Target, a histidine phosphatase family protein from Bacteroidota: MKSLYIIRHAKSSWEYSELHDLERPLTDRGKRDAVIMGTLLRKQNVHPGIVISSPALRAISTCRIICDEIGYDKSRIEINTSLYFKDVEEILAVIHSRGSRHDDMFLFGHNPNFSNLAHTFSPEFDEIIPTCGIVCIRFEAESWGLAEAGSGKLEYFDMPKNYR

Starting nanobody (VHH): QVQLVESGGGLVQTGDSLRLSCAASGRTFIDYDMGWFRQAPGKERELVAAIDNLGKETYYADFAKGRFTISRDNAKNMLYLRMSSLKPEDTAVYYCAAIDEDEDDLDPEAFEYWGQGTQVTVSS

The two are predicted to dock like this:
């Protein structure tokens, strides 16, 4: 059984017009939302084996806050450019490159690809993931290489506004 | 569903000031970040300014900085754009637009609700 957690980055600031898009930081609201969702995951006793983030500061920052809440060693966070505005197929390749050792995977990235990825795995998911929203998809698969399109079951979809 | 109605456009002369208004109805205004866009004839629609749902963060396109001010009144469900030192190149249809405050994108494609626009014409 494999569980994929698709996590969109939290709210980021517009004020950095001279900064590269990669460098836009979280807002104070974004940071609070990441703590809320990290607390939720901690209460669910979720312990991922694989955590992968887009290189964008807003994604890495969301990832680090959630990892702090759940007690995940931040030095183990993997950064992968395929999660930064590539296509869904490149994200699939990242997921499929993993083996059998770890059952839980966290991805931190961006729309539209993350909403599209969730729909690709579980066609019953027909929503747009809001900032810091979490989609959990389960696969009856022994390895990540076998997590096929259309084969995922939507376990839940949650977001910060449910808790503020 | 949100309905957006712009007003306050018109014909003005170079150097004049003008205030655009956008009245929002339907769903709760506080749930939306807001933007002003403009479209000149033969050009693509471009972001002028944006303001978050609480009015605490704003964004201005380079051409608007120092001349235009975006503001909102959440009690009245109103969005405003005060434009000063107007130039002929500011001539365009100006649109009010709304995006869910849980979104993070300022691209026009991300904005969910749009007004019909109000014409601003700046003569020499």
């Amino acid at each position: 059984m494999k569980s994929l957690y698709i996590i969109r980055h939290a709210k980021s600031s517009w004020e950095y017009s001279e900064l590269h898009d990669l460098e836009r930081p979280l807002t104070d609201r974004g940071k609070r939302d990441a703590v809320i969702m990290g607390t939720l995951l901690r209460k669910q006793n979720v312990h991922p084996g694989i955590v992968i983030s887009s290189p964008a500061l807003r994604a890495i920052s969301t990832c680090r806050i959630i990892c702090d809440e759940i007690g995940y060693d931040k030095s183990r966070i993997e950064i992968n450019t395929s999660l930064y505005f590539k296509d869904v197929e490149e994200i699939l390749a990242v997921i499929h490159s993993r083996g059998s050792r770890h059952d839980d995977m966290f991805l931190f990235g961006h729309n539209p690809n993350f909403s599209n990825l969730a729909h690709t795995f579980s066609p019953e998911f027909d929503e747009i993931i809001p900032t810091c929203g979490i989609v959990c998809i389960r696969f009856e698969a022994e390895s990540w290489g076998l997590a096929e399109a259309g084969s995922g079951k939507l376990e839940y979809f949650d977001m910060p506004k449910n808790y503020r | 569903q949100v309905q957006l109605v712009e007003s306050g456009g018109g014909l003005v002369q170079t150097g004049d000031s003008l205030r655009l208004s956008c009245a929002a109805s339907g769903r709760t205004f506080i749930d939306y970040d807001m933007g002003w866009f403009r479209q000149a004839p033969g050009k693509e629609r471009e972001l002028v300014a944006a303001i978050d749902n609480l009015g605490k963060e704003t964004y201005y396109a380079d051409f608007a900085k120092g001349r235009f001010t975006i503001s909102r009144d959440n009690a009245k469900n109103m969005l405003y754009l005060r434009m000063s030192s107007l130039k002929p190149e500011d001539t365009a249809v100006y649109y009010c637009a709304a995006i869910d405050e849980d979104e993070d994108d300022l691209d026009p494609e991300a904005f969910e609700y749009w007004g019909q626009g109000t014409q601003v014409t700046v003569s020499s």

The site is rich in positive charge, including target Arg8, Lys11, Arg24, Arg29, Lys161 and Arg164. The binder meets it with an acidic CDR3, while residues from all three CDRs gather around target Trp14. Numbering is sequential along each chain and follows no antibody scheme. All structures and binding outcomes here are computational estimates, and none has been measured.

The first replacement is Asn53Asp, at a CDR2 position with no lasting target contact. The mutant should bind more avidly than the starting design. Asp53 forms a salt bridge with target Arg29, and this added charge pair probably explains the gain. The variant becomes the template, the best design so far, on which the next is built.

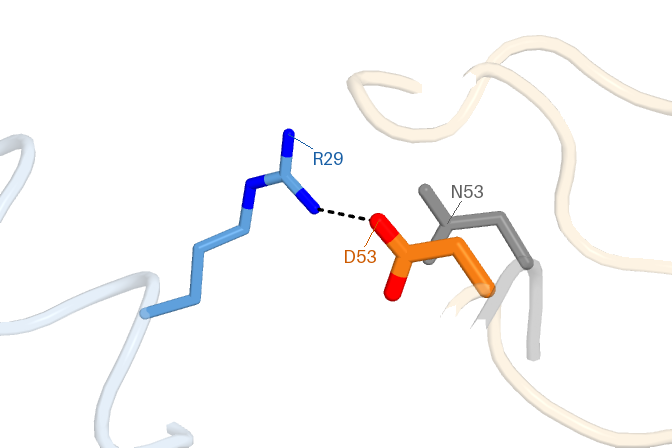
Asn53Asp beside target Arg29, with the old side chain gray, the new one orange and the target blue. These views use one predicted model apiece and draw its polar contacts as dashes; the description keeps to bonds found in a majority of the models.

Ile30Leu, Glu57Gln and Asp102Tyr come together. Ile30 has no regular partner, Glu57 touches target Ser13 and Trp14, and Asp102 pairs with target Arg29 and Arg164 but lies near target Asp33. The variant is predicted to be the stronger binder and becomes the template. Leu30 remains free, and Gln57 keeps most of the old contacts. Tyr102 retains the backbone hydrogen bonds to target Thr131 and rests against Pro160 and Lys161. Added packing and relief of repulsion may help, though no replacement is tested alone.

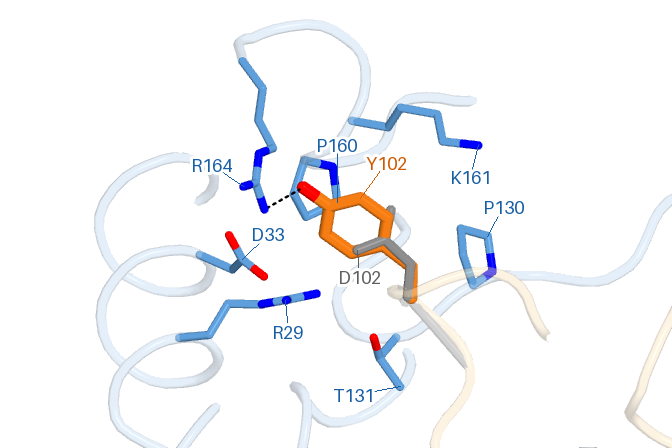
Asp102Tyr among target Arg29, Asp33, Thr131, Pro160, Lys161 and Arg164.

The next variant combines Asp33Pro, Tyr102Asp and Asp104Tyr. Binder Asp33 pairs with target Lys11 and touches Trp14, while Tyr102 lies on target Pro160 and Lys161. Asp104 bonds to target Ser12 and Arg24 and fits against His9 and Thr131. With these replacements, binding would probably be severely compromised. No reliable pose emerges, so the lost salt bridges are only a possible cause.

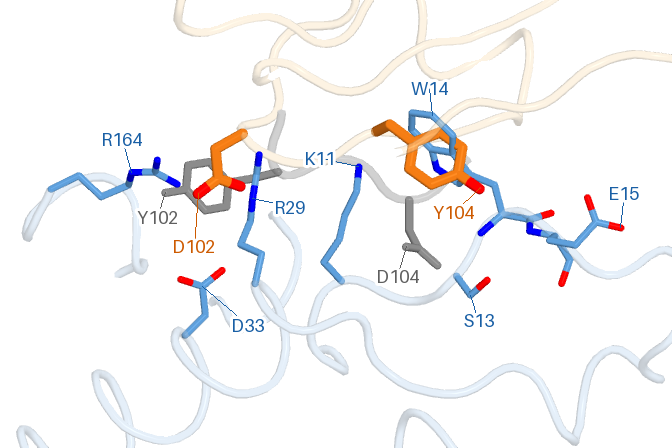
Tyr102Asp and Asp104Tyr laid onto the template's pose, with target Lys11, Trp14, Arg29 and Asp33.

Asp100Pro replaces a CDR3 aspartate that forms a salt bridge with target Lys161. The mutant should bind far less avidly than the template. Pro100 finds no partner, and binder Tyr102 loses target Pro160 and one backbone bond to Thr131, touching Pro130 instead. Proline probably both removes a useful charge and distorts the loop.

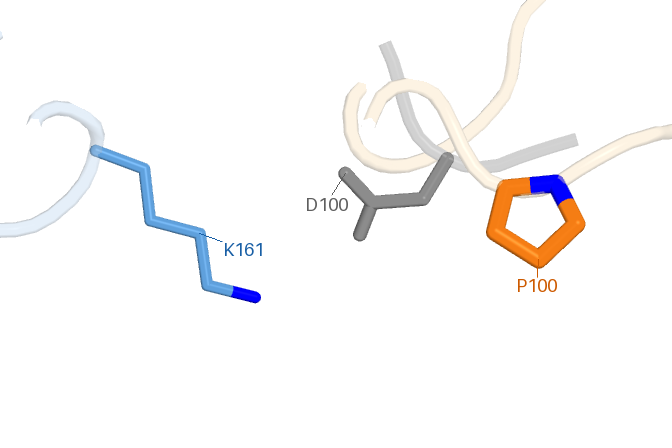
Asp100Pro beside target Lys161.

Asp33Ile, Gln57Trp and Asp104Gln alter the binder's partners for target Lys11 and Arg24, along with the glutamine lying against target Ser13 and Trp14. This variant is computed to be much the weaker binder. Its placement is uncertain, but neutralizing two acids plausibly suits such a basic site poorly.

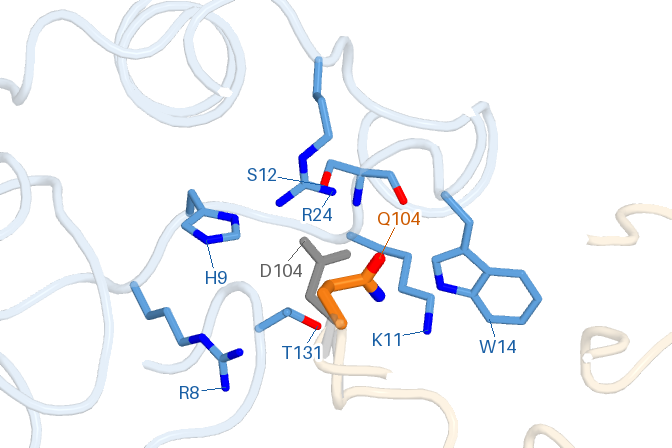
Asp104Gln laid onto the template's pose, with target His9, Ser12, Arg24 and Thr131.

Ile51Glu and Asp104Glu change a CDR2 residue that grazes target Trp14 and the aspartate held by target Ser12 and Arg24. If both were made, binding would probably be greatly weakened. The new contacts cannot be assigned with confidence. Glutamate keeps the charge at 104 but may be too long, or a charge at the usually inward-facing position 51 may disturb the nanobody's fold.

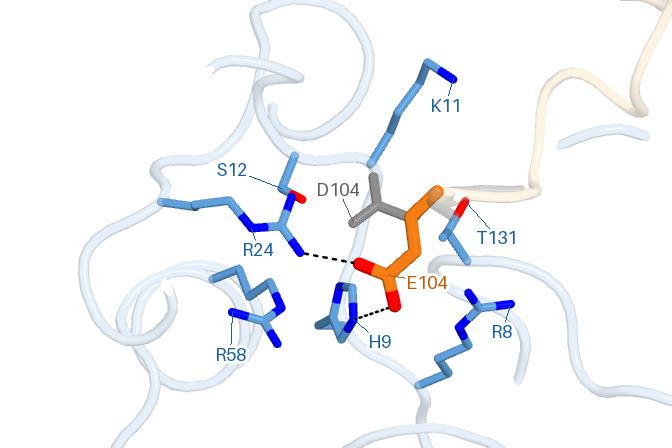
Asp104Glu among target Arg8, His9, Ser12, Arg24 and Arg58.

Asp33Tyr, Tyr102Phe and Leu106Phe follow. Binder Asp33 and Leu106 both touch target Trp14, the former also pairing with Lys11, and Tyr102 meets target Pro160 and Lys161. The mutant is expected to bind much less avidly. There is no dependable structure to inspect, though two new rings could crowd the target tryptophan, and tyrosine cannot supply the salt bridge.

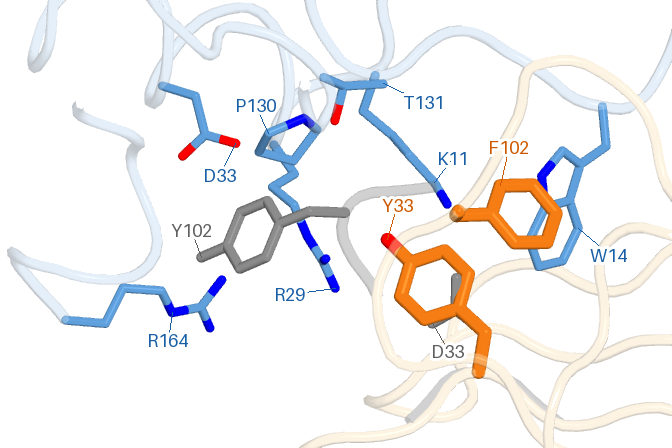
Tyr102Phe and Asp33Tyr laid onto the template's pose, with target Lys11, Trp14, Arg29 and Thr131.

Thr28Asp and Glu101Ala replace a CDR1 threonine with no regular partner and a CDR3 glutamate paired with target Arg29 and Arg164. The variant is predicted to be neither clearly stronger nor weaker, and the template stays. Asp28 only brushes target Arg164. Ala101 keeps the backbone bonds to target Lys11 and Arg29, and binder Tyr102 now leans on that arginine, perhaps offsetting the lost salt bridges.

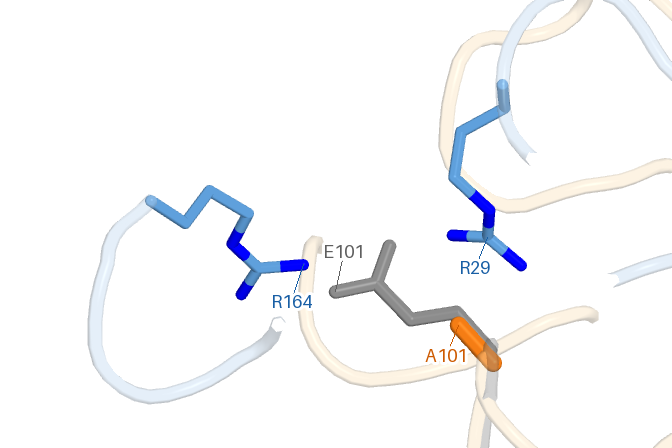
Glu101Ala with target Arg29 and Arg164.

Glu101Ala is next paired with Leu54Arg, removing the same salt bridges and changing a CDR2 leucine that has no lasting target contact. Binding would probably be improved, and both replacements enter the template. Ala101 again keeps its backbone bonds, and Tyr102 again gains target Arg29. Comparison with the previous variant points to Arg54, but its contacts do not explain the gain: it merely sits near the like-charged target Arg164.

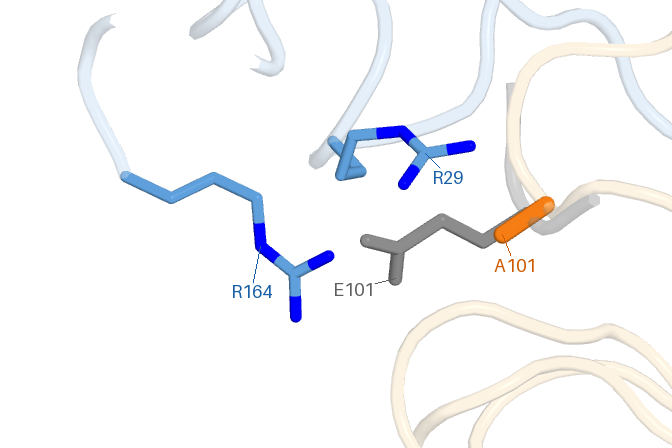
Glu101Ala beside target Arg29 and Arg164.

Thr28Asp and Pro108Glu add acids at CDR1 and CDR3 positions that do not engage the target. The mutant should bind about as the template does, and it is not kept. Neither acid finds a partner, which suggests that extra negative charge does little unless well placed.

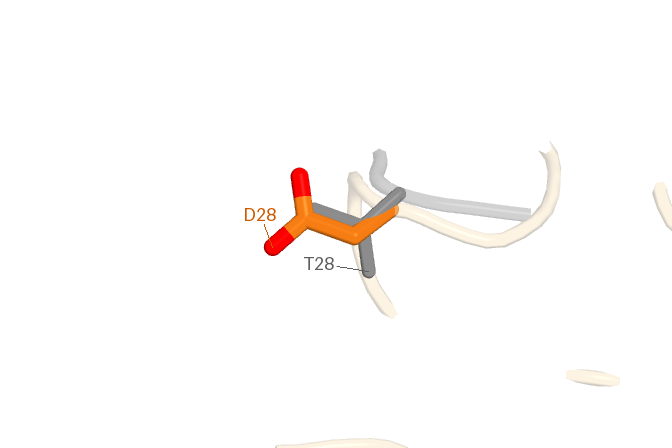
Thr28Asp, with no target residue near enough to draw.

Glu109Ser removes a CDR3 acid that has no consistent target contact. The variant is modelled as a binder of about equal strength, so the template stands. Serine is just as unengaged, probably because this end of the loop lies outside the interface.

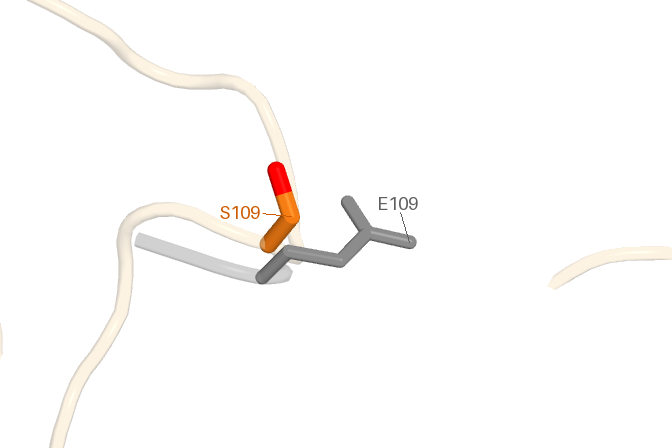
Glu109Ser, with no target residue in drawing range.

Thr58Leu, Tyr102Glu and Asp104His come next. Thr58 skims target Trp14, Tyr102 now lies against target Arg29, Pro160, Lys161 and Arg164, and Asp104 holds target Ser12 and Arg24. Binding would probably be badly impaired. No trustworthy pose results, and losing either the aromatic packing or the short acid could be responsible.

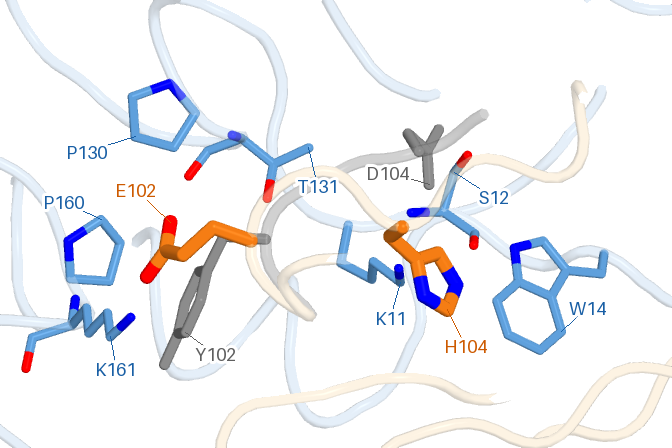
Tyr102Glu and Asp104His laid onto the template's pose, with target Ser12, Thr131, Pro160 and Lys161.

Asp107Tyr replaces another CDR3 acid without a target partner. The mutant should bind much as the template does and is not carried forward. Tyr107 makes no lasting contact either, so the ring apparently has nothing to rest on.

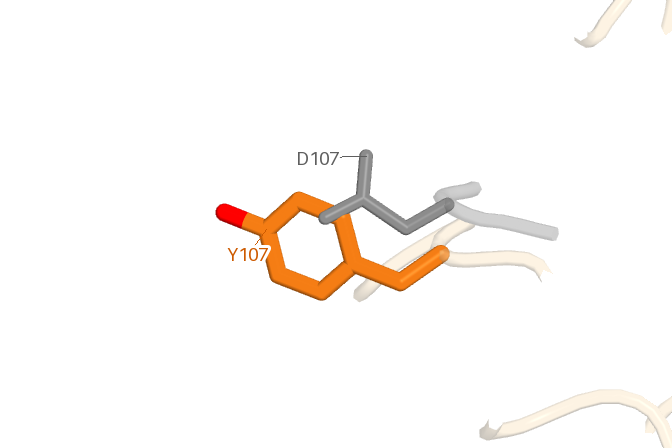
Asp107Tyr, with no target residue close enough to show.

Leu30Tyr, Ile51Phe and Tyr102Ile span all three CDRs. In this template the Leu30 backbone bonds to target Arg164, Ile51 grazes target Trp14, and Tyr102 has its broad contact around target Pro160. The variant is predicted to be by far the weaker binder. Its pose is unresolved. Branched isoleucine may be a poor substitute for a flat ring, or the new aromatics may displace their loops.

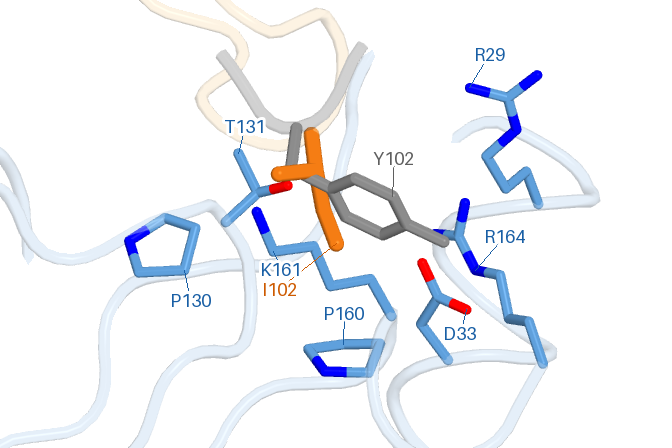
Tyr102Ile among target Arg29, Thr131, Pro160, Lys161 and Arg164.

Asp52Trp, Ala101Tyr and Tyr102Trp enlarge three side chains. Asp52 touches target Trp14, while Ala101 and Tyr102 make backbone bonds to target Lys11, Arg29 and Thr131. If all three were made, binding would probably fall sharply. Crowding is a reasonable guess, but the variant cannot be placed well enough to tell.

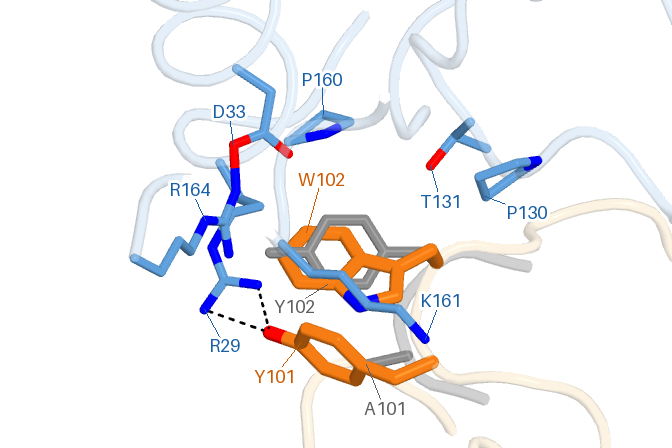
Tyr102Trp and Ala101Tyr with target Arg29, Thr131, Pro160 and Arg164.

Asp53Ala, Arg54Lys and Ala101Leu change the acid paired with target Arg29, the arginine near target Arg164, and the alanine whose backbone bonds to target Lys11 and Arg29. The mutant should bind far less avidly than the template. Ala53 has no partner, Lys54 sits near the like-charged target Arg32, and Leu101 loses the bond to target Lys11. The missing salt bridge probably contributes, given the earlier gain from Asn53Asp alone.

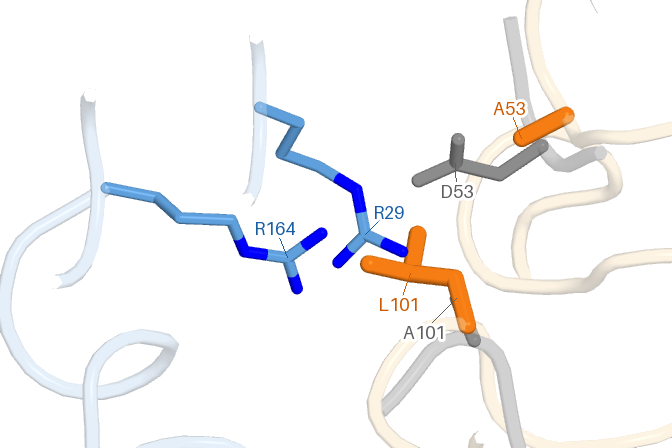
Ala101Leu and Asp53Ala with target Arg29 and Arg164.

The best design overall carries Ile30Leu, Asn53Asp, Leu54Arg, Glu57Gln, Glu101Ala and Asp102Tyr. It is predicted to bind far better than the starting nanobody, with moderate confidence in the modelled interface.

Final sequence: QVQLVESGGGLVQTGDSLRLSCAASGRTFLDYDMGWFRQAPGKERELVAAIDDRGKQTYYADFAKGRFTISRDNAKNMLYLRMSSLKPEDTAVYYCAAIDAYEDDLDPEAFEYWGQGTQVTVSS

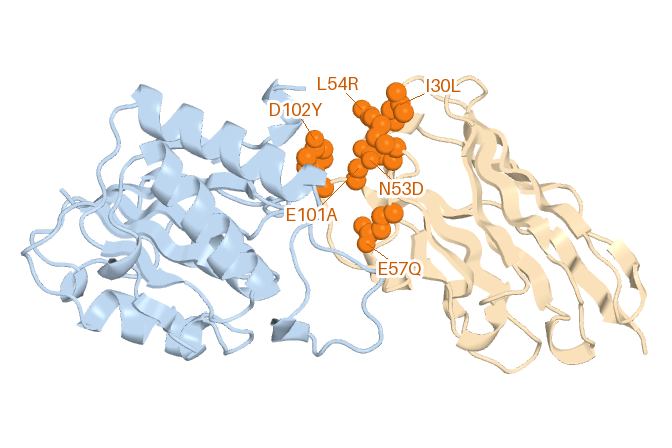
The final complex, with the target pale blue, the binder pale orange and side chains that differ from the start as orange spheres.

The predictions favor binder acids placed directly against the target's basic residues. Single replacements support Asp53 opposite Arg29 and, less cleanly, Asp100 opposite Lys161. Binder Asp33 and Asp104 also seem worth keeping, although they are only ever changed alongside other residues. Binder Asp31 and Glu103 add salt bridges that remain untested.

The favored design also has a small residue at 101 and tyrosine at 102, with their backbone bonds intact, and it surrounds target Trp14 with Asp33, Ala50, Asp52, Gln57, Tyr59 and Leu106. The predictions argue against proline at 100 and, more tentatively, against added bulk around that tryptophan or at 101 and 104. Replacements tried at binder positions 28 and 107 to 109 make little predicted difference.